Single-residue edits to a nanobody against a Streptomyces CBS domain-containing protein

The target was a CBS domain-containing protein from Streptomyces.

Target sequence: MTPLRTQLRRTSPDEAATRASDHMTVEVALSVMAADRTGRLLVCDGDDRPTGLVTRAQLAAARAASSYTDRLRLRDVVGAAAPAC

Starting nanobody, numbered sequentially along the chain: QVQLVESGGGLVQAGGSLRLSCAASGNIYNILIMGWYRQTPGSQRELVATINYPAGSGAGNTNYVDSVKGRFTISGDNAKNTVYLQMSSLKPEDTAVYYCNLNMWGPSSGRVYEYWGQGTQVTVSS

The two are predicted to dock like this:
């Protein structure tokens, strides 16, 4: 079930988040979002630890930017931070 | 439940500045990303800016839609669960309702929880 039509507020959790490697490119991530019918991906490091989140709107904006290349990866969008200890 | 409270909107002349604030309160776990979106009547809600919080700690990268780059700055105070949008060189086309958005990670549930504020009106007159 997609979110409610009002779209002003969402107080209920979605299904478990689709996970994506932080090495995944923005191009691939947008394809995954379309295939899984999801607007969000939980970004994970090489140990499958959550390190951030990317949204379809965020990635679409990044792809539309004049500085965009098809080599841009999810870790570049989220930022380089150490995993939580 | 999480509540998002926006403030700082209003009427301003073109070329002016405003600073929006969004404070999150309630049972907040690990913020992953916060952002600002805007919407005009008859249009879809549009992304303005996002700020990521990698590993749920210090602020990571910011991202902007091209139309606001160099004019708007998103910043955050993760300790206060608050995000700001500094808007400068405002144009009439920036007139919209601005919404705050938050996504947080629930480690026990494995779910991402999304919340929206009620919005704050920004009106830029020429």
């Amino acid at each position: 079930m997609t979110p409610l039509r009002t779209q002003l507020r969402r107080t209920s959790p979605d299904e478990a988040a689709t996970r994506a490697s932080d090495h995944m490119t923005v191009e691939v991530a947008l394809s995954v979002m379309a295939a899984d019918r999801t607007g969000r991906l939980l970004v994970c490091d090489g140990d499958d630890r959550p390190t951030g989140l990317v949204t379809r709107a965020q990635l679409a904006a990044a792809r539309a930017a004049s500085s965009y290349t098809d080599r841009l990866r999810l870790r570049d969008v989220v930022g380089a931070a150490a995993p939580a200890c | 439940q999480v509540q998002l409270v926006e403030s700082g909107g209003g009427l301003v002349q073109a070329g002016g500045s405003l600073r929006l604030s969004c404070a999150a309160s309630g049972n907040i776990y690990n913020i992953l990303i916060m952002g600002w979106y805007r919407q005009t009547p008859g249009s879809q809600r549009e992304l303005v800016a996002t700020i990521n919080y990698p590993a749920g700690s210090g602020a990571g990268n910011t991202n902007y839609v091209d139309s606001v780059k160099g004019r708007f700055t998103i910043s955050g105070d993760n300790a206060k669960n608050t995000v700001y949008l500094q808007m400068s060189s405002l144009k009439p086309e920036d007139t919209a309702v601005y919404y705050c958005n938050l996504n947080m990670w629930g480690p026990s549930s494995g779910r991402v929880y999304e919340y929206w504020g009620q919005g704050t009106q920004v009106t830029v007159s020429s």

All structures and binding outcomes described here were predicted by computer, and none was measured.

1. N52->S changed a CDR2 asparagine that hydrogen-bonded to the target's Q58 and L53 backbone and rested against V78. Predicted affinity decreased sharply. The candidate could not be placed reliably on the target, probably because serine is too short to bridge both partners as the amide did.

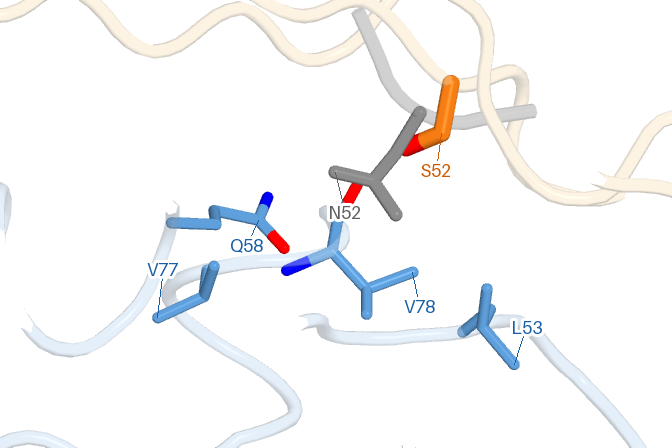
N52->S overlaid on the parent pose, with the old side chain gray, the new one orange and target L53, Q58, V77 and V78 blue. Here and below, any dashes link polar atoms that lie close in one sampled model; some don't hold up in repeat predictions, and the text doesn't count them.

2. N103->F replaced a CDR3 residue that hydrogen-bonded to target R40 and touched L53. Computed binding went down steeply, and no dependable complex emerged. A phenyl ring cannot keep that hydrogen bond and may also have been too bulky.

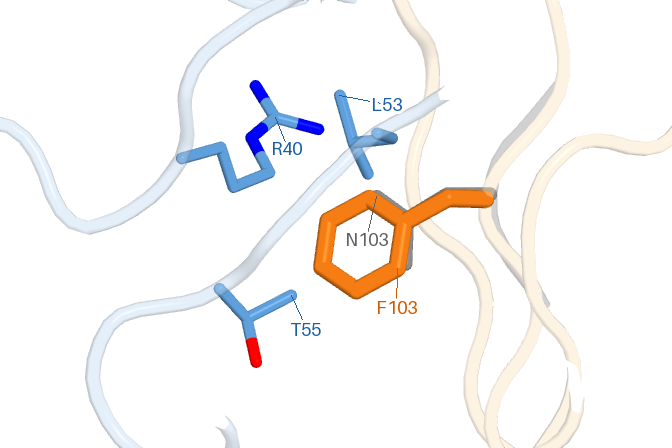
N103->F overlaid on the parent pose, with target R40, L53 and T55.

3. N52->L put leucine in place of the asparagine linking target L53, Q58 and V78. The candidate came out far behind in the prediction, with no settled binding mode. Leucine is close to asparagine in size, suggesting that the polar amide was what mattered.

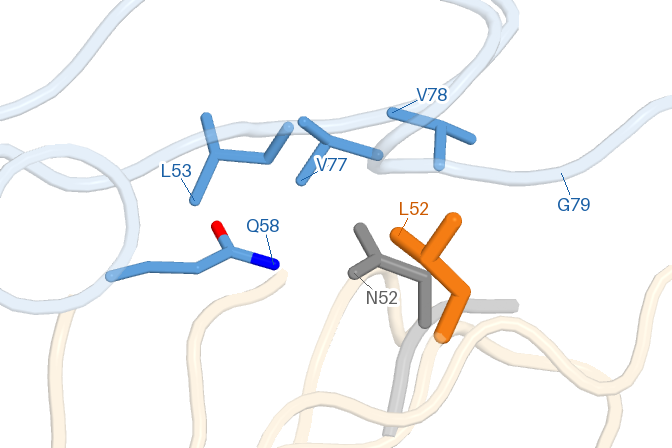
N52->L overlaid on the parent pose, with target L53, Q58 and V77 to G79.

4. I33->Q altered a CDR1 residue lying against target L53. It underperformed in silico. Glutamine hydrogen-bonded to target Q58 and the L53 backbone, but binder A55 and N61 lost their bonds to the target backbone at T51 and D76, and binder P54 left target V78. These losses apparently outweighed the gains, which included a bond from N61 to target V77.

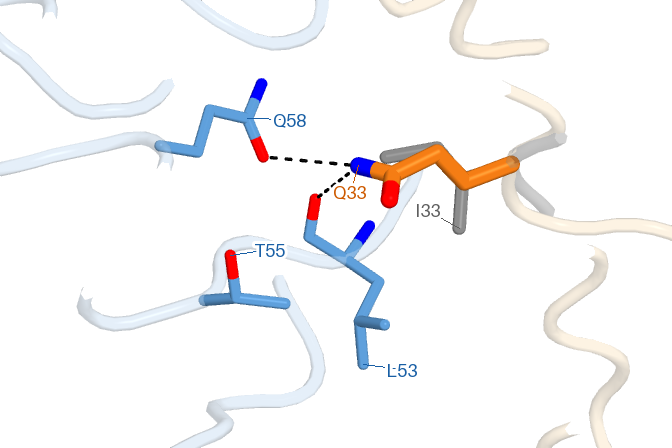
I33->Q beside target L53, T55 and Q58.

5. N52->Y introduced an aromatic ring where asparagine met target L53, Q58 and V78. Predicted binding was greatly reduced, and the nanobody's placement became uncertain. Tyrosine was probably too long to reproduce the amide's hydrogen bonds.

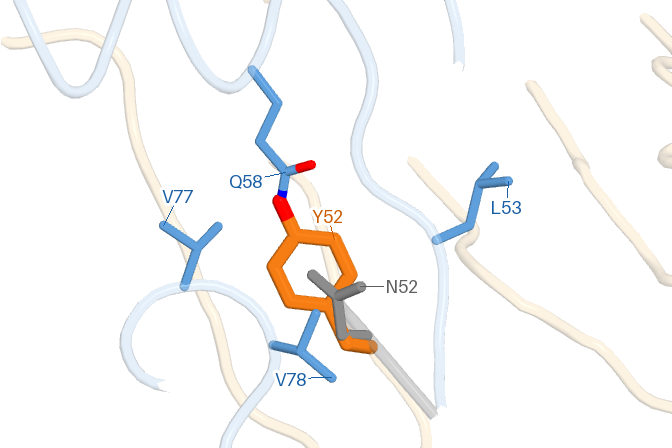
N52->Y overlaid on the parent pose, with target L53, Q58, V77 and V78.

6. Y113->E exchanged a CDR3 tyrosine resting on target P13 for an acid. Predicted affinity increased, and this candidate became the parent sequence. The nanobody shifted, leaving E113 just grazing target R40. Binder R111 reached target A16, binder N61 traded a hydrogen bond to target V78 for one to V77, and binder L32 left target G52. Charge attraction to R40 may have helped, although so slight a contact does not establish the cause.

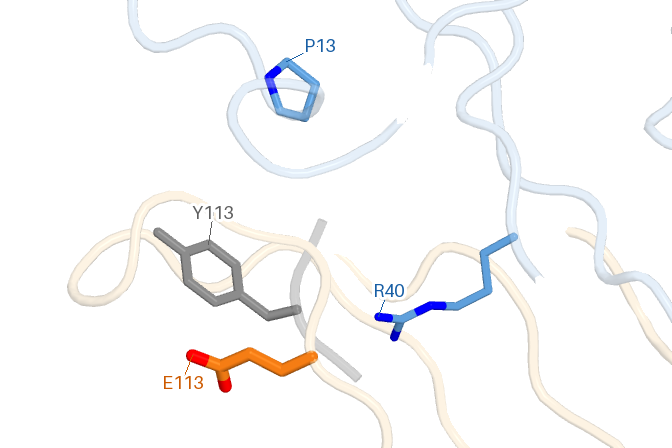
Y113->E with target P13 and R40.

7. M104->R changed a CDR3 residue that had no lasting contact with the target. Computed binding went down. Arginine made no lasting contact either, and small rearrangements elsewhere did not clearly explain the decline.

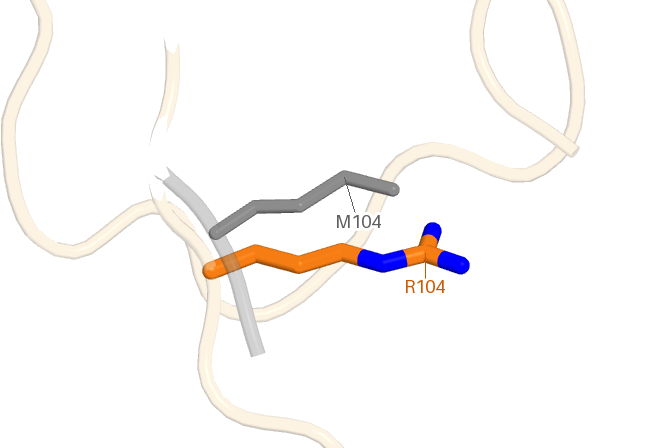
M104->R, with no target residue near enough to draw.

8. G56->F added a large side chain to a CDR2 glycine that only brushed target A82. The candidate underperformed badly in silico. Phenylalanine found no stable partner on the target. The contacts left the size of the loss unexplained, though the loop may need glycine's flexibility.

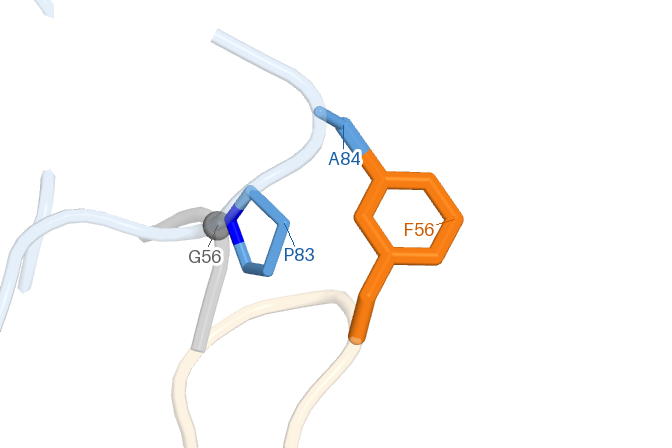
G56->F with target P83 and A84, the parent overlaid on the new pose.

9. I33->E placed a charge where isoleucine, in this parent sequence, lightly touched target L53, T55 and Q58. Predicted affinity fell a long way, and no reliable pose was found. Partly burying a carboxylate with no positive partner among those residues was probably costly.

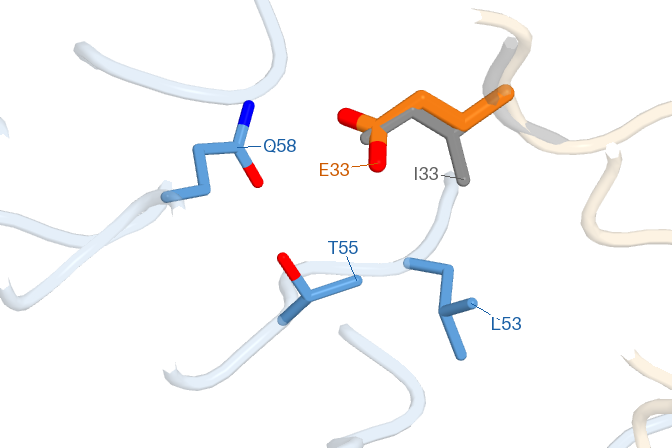
I33->E overlaid on the parent pose, with target L53, T55 and Q58.

10. P54->F replaced a CDR2 proline lying against target G79 and A80. This candidate came out behind in the prediction. The nanobody moved and the ring met target A81 instead, suggesting that compact, rigid proline fitted this target loop better.

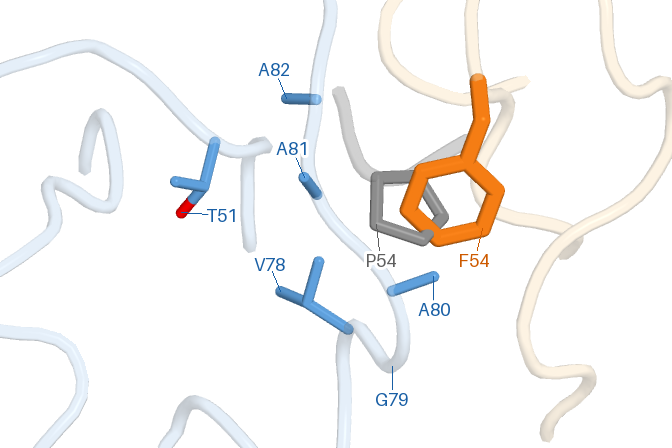
P54->F with target T51 and V78 to A82, the parent overlaid on the new pose.

11. L32->T shortened a CDR1 side chain that contacted target L53. Computed binding went up, and the edit joined Y113->E in the parent sequence. Threonine had no persistent target contact, but neighbouring I31 now settled against target P50, T51 and G52. The smaller residue may have let CDR1 reseat, more than offsetting lost contacts between binder P54 and target G79 and between binder N103 and target L53.

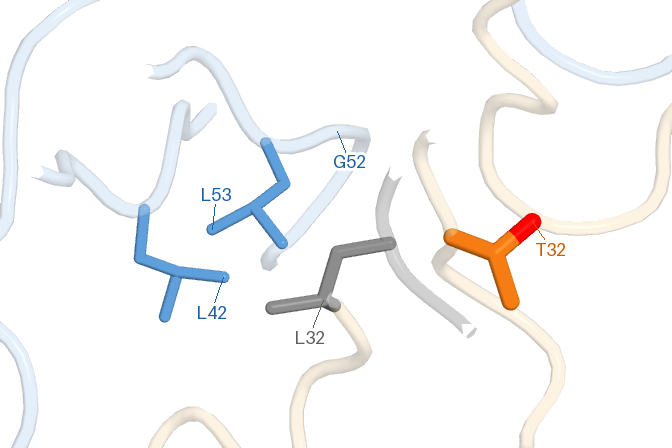
L32->T near target L42, G52 and L53.

12. R111->Y changed a CDR3 arginine that hydrogen-bonded to the target backbone at P13 and D14 and lay along D14 and E15. Predicted binding was essentially unchanged, and the edit was not kept. Tyrosine retained the P13 bond and touched target S12, P13 and A16, while other binder residues reached target T6 and R9. One set of contacts seemingly replaced another of similar worth.

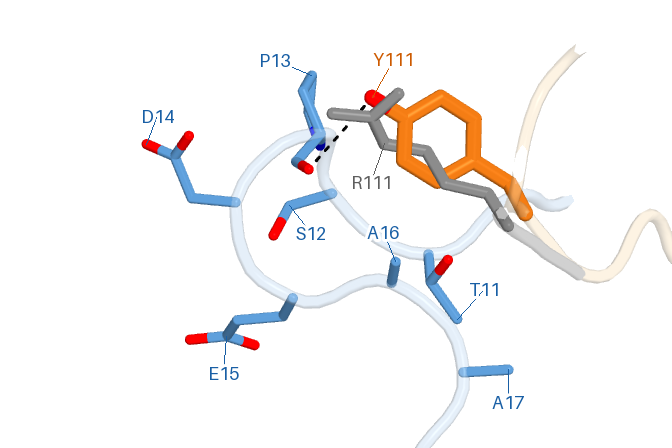
R111->Y alongside target T11 to A17.

13. A55->S added a hydroxyl to a CDR2 residue that touched target T51 and made backbone-to-backbone hydrogen bonds with T51 and A82. The candidate came out about level in the prediction, so the parent sequence stood. Serine kept both T51 interactions, though not the A82 bond. A contact made largely through the backbone probably tolerated either small side chain.

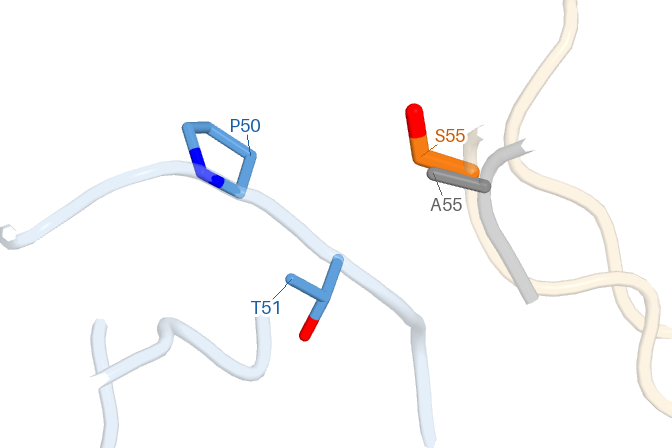
A55->S beside target P50 and T51.

14. I33->L moved the branch point of a side chain now nestled against target L53, T55 and Q58. Computed binding dropped substantially. Leucine held only L53, and although binder T32 and N103 also gained contact there, binder I31 lost target P50, T51 and G52. Shape, beyond hydrophobicity alone, appeared to matter here.

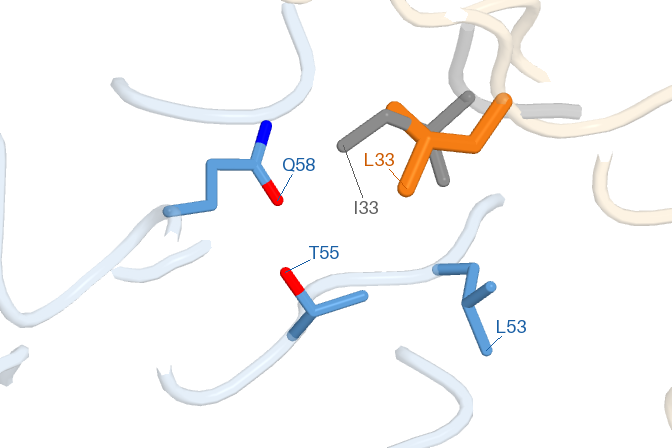
I33->L with target L53, T55 and Q58.

15. I33->Q was tried again, this time with isoleucine contacting target L53, T55 and Q58 in a parent sequence carrying T32 and E113. Predicted binding was severely reduced, and the complex could not be modelled with confidence. The penalty exceeded that in candidate 4, perhaps because the reseated CDR1 depended more on isoleucine.

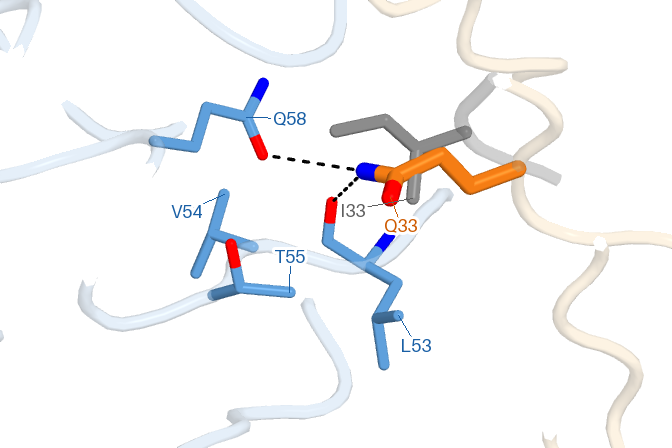
I33->Q with target L53, V54, T55 and Q58.

16. N52->I substituted a branched hydrocarbon for the amide that bonded to target L53 and Q58 and touched V78. Predicted affinity decreased greatly. In a shifted pose, isoleucine lay against target Q58, V77 and V78 without either hydrogen bond, and binder Y37, T50 and P54 each lost a contact. Nonpolar packing seemed a poor substitute for those bonds.

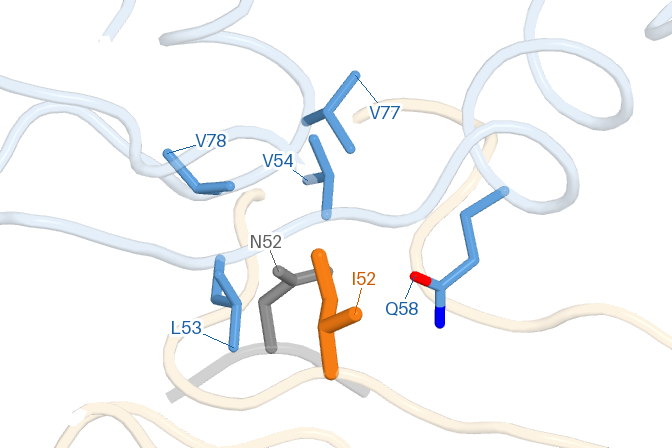
N52->I with target L53, V54, Q58, V77 and V78.

17. I33->W enlarged the side chain seated against target L53, T55 and Q58. The candidate fell far behind in the prediction and had no trustworthy pose. The indole was probably too large for a site that suited isoleucine closely.

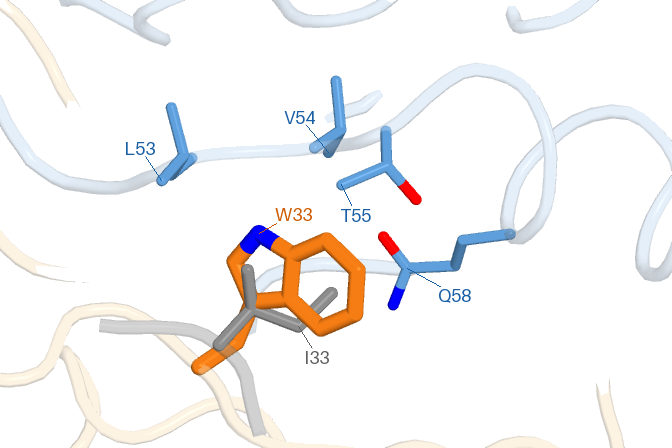
I33->W overlaid on the parent pose, with target L53, V54, T55 and Q58.

The best design overall carried L32->T/Y113->E. It far outperformed the starting nanobody in silico, and its interface was predicted with confidence.

Final sequence: QVQLVESGGGLVQAGGSLRLSCAASGNIYNITIMGWYRQTPGSQRELVATINYPAGSGAGNTNYVDSVKGRFTISGDNAKNTVYLQMSSLKPEDTAVYYCNLNMWGPSSGRVEEYWGQGTQVTVSS

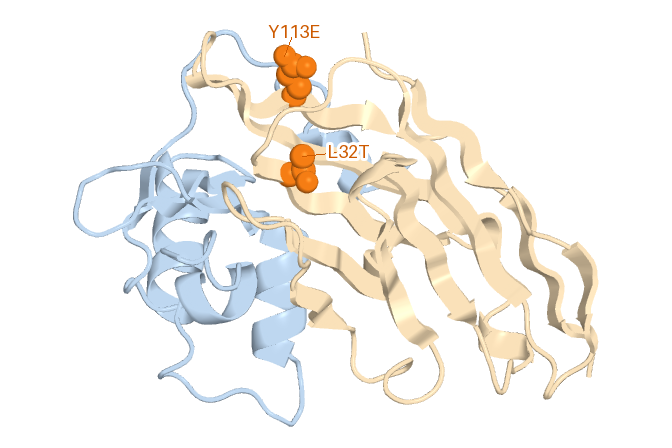
The final complex, with the target pale blue, the binder pale orange and the side chains changed by L32->T/Y113->E as orange spheres.

The predictions favored a binder that met the target's L53 strand and Q58 helix with closely fitted side chains. Binder position 52 needed asparagine, whose amide bonded to both, and position 33 needed isoleucine, which even leucine could not replace. N103, bonded to target R40, also appeared important, although only one alternative was tried. Around this core, the predictions preferred proline at binder position 54 and glycine at 56, and accepted alanine or serine at 55 and arginine or tyrosine at 111.

The predicted gains came from side chains that themselves made little contact: a small threonine at 32, accompanied by binder I31 lying along target P50 to L53, and an acid at 113 near target R40, which also formed a salt bridge with binder E114. The predictions argued against aromatic bulk at binder positions 33, 52, 54, 56 and 103, polar or charged residues at 33, arginine at 104, and trading the hydrogen bonds of N52 for hydrophobic contact.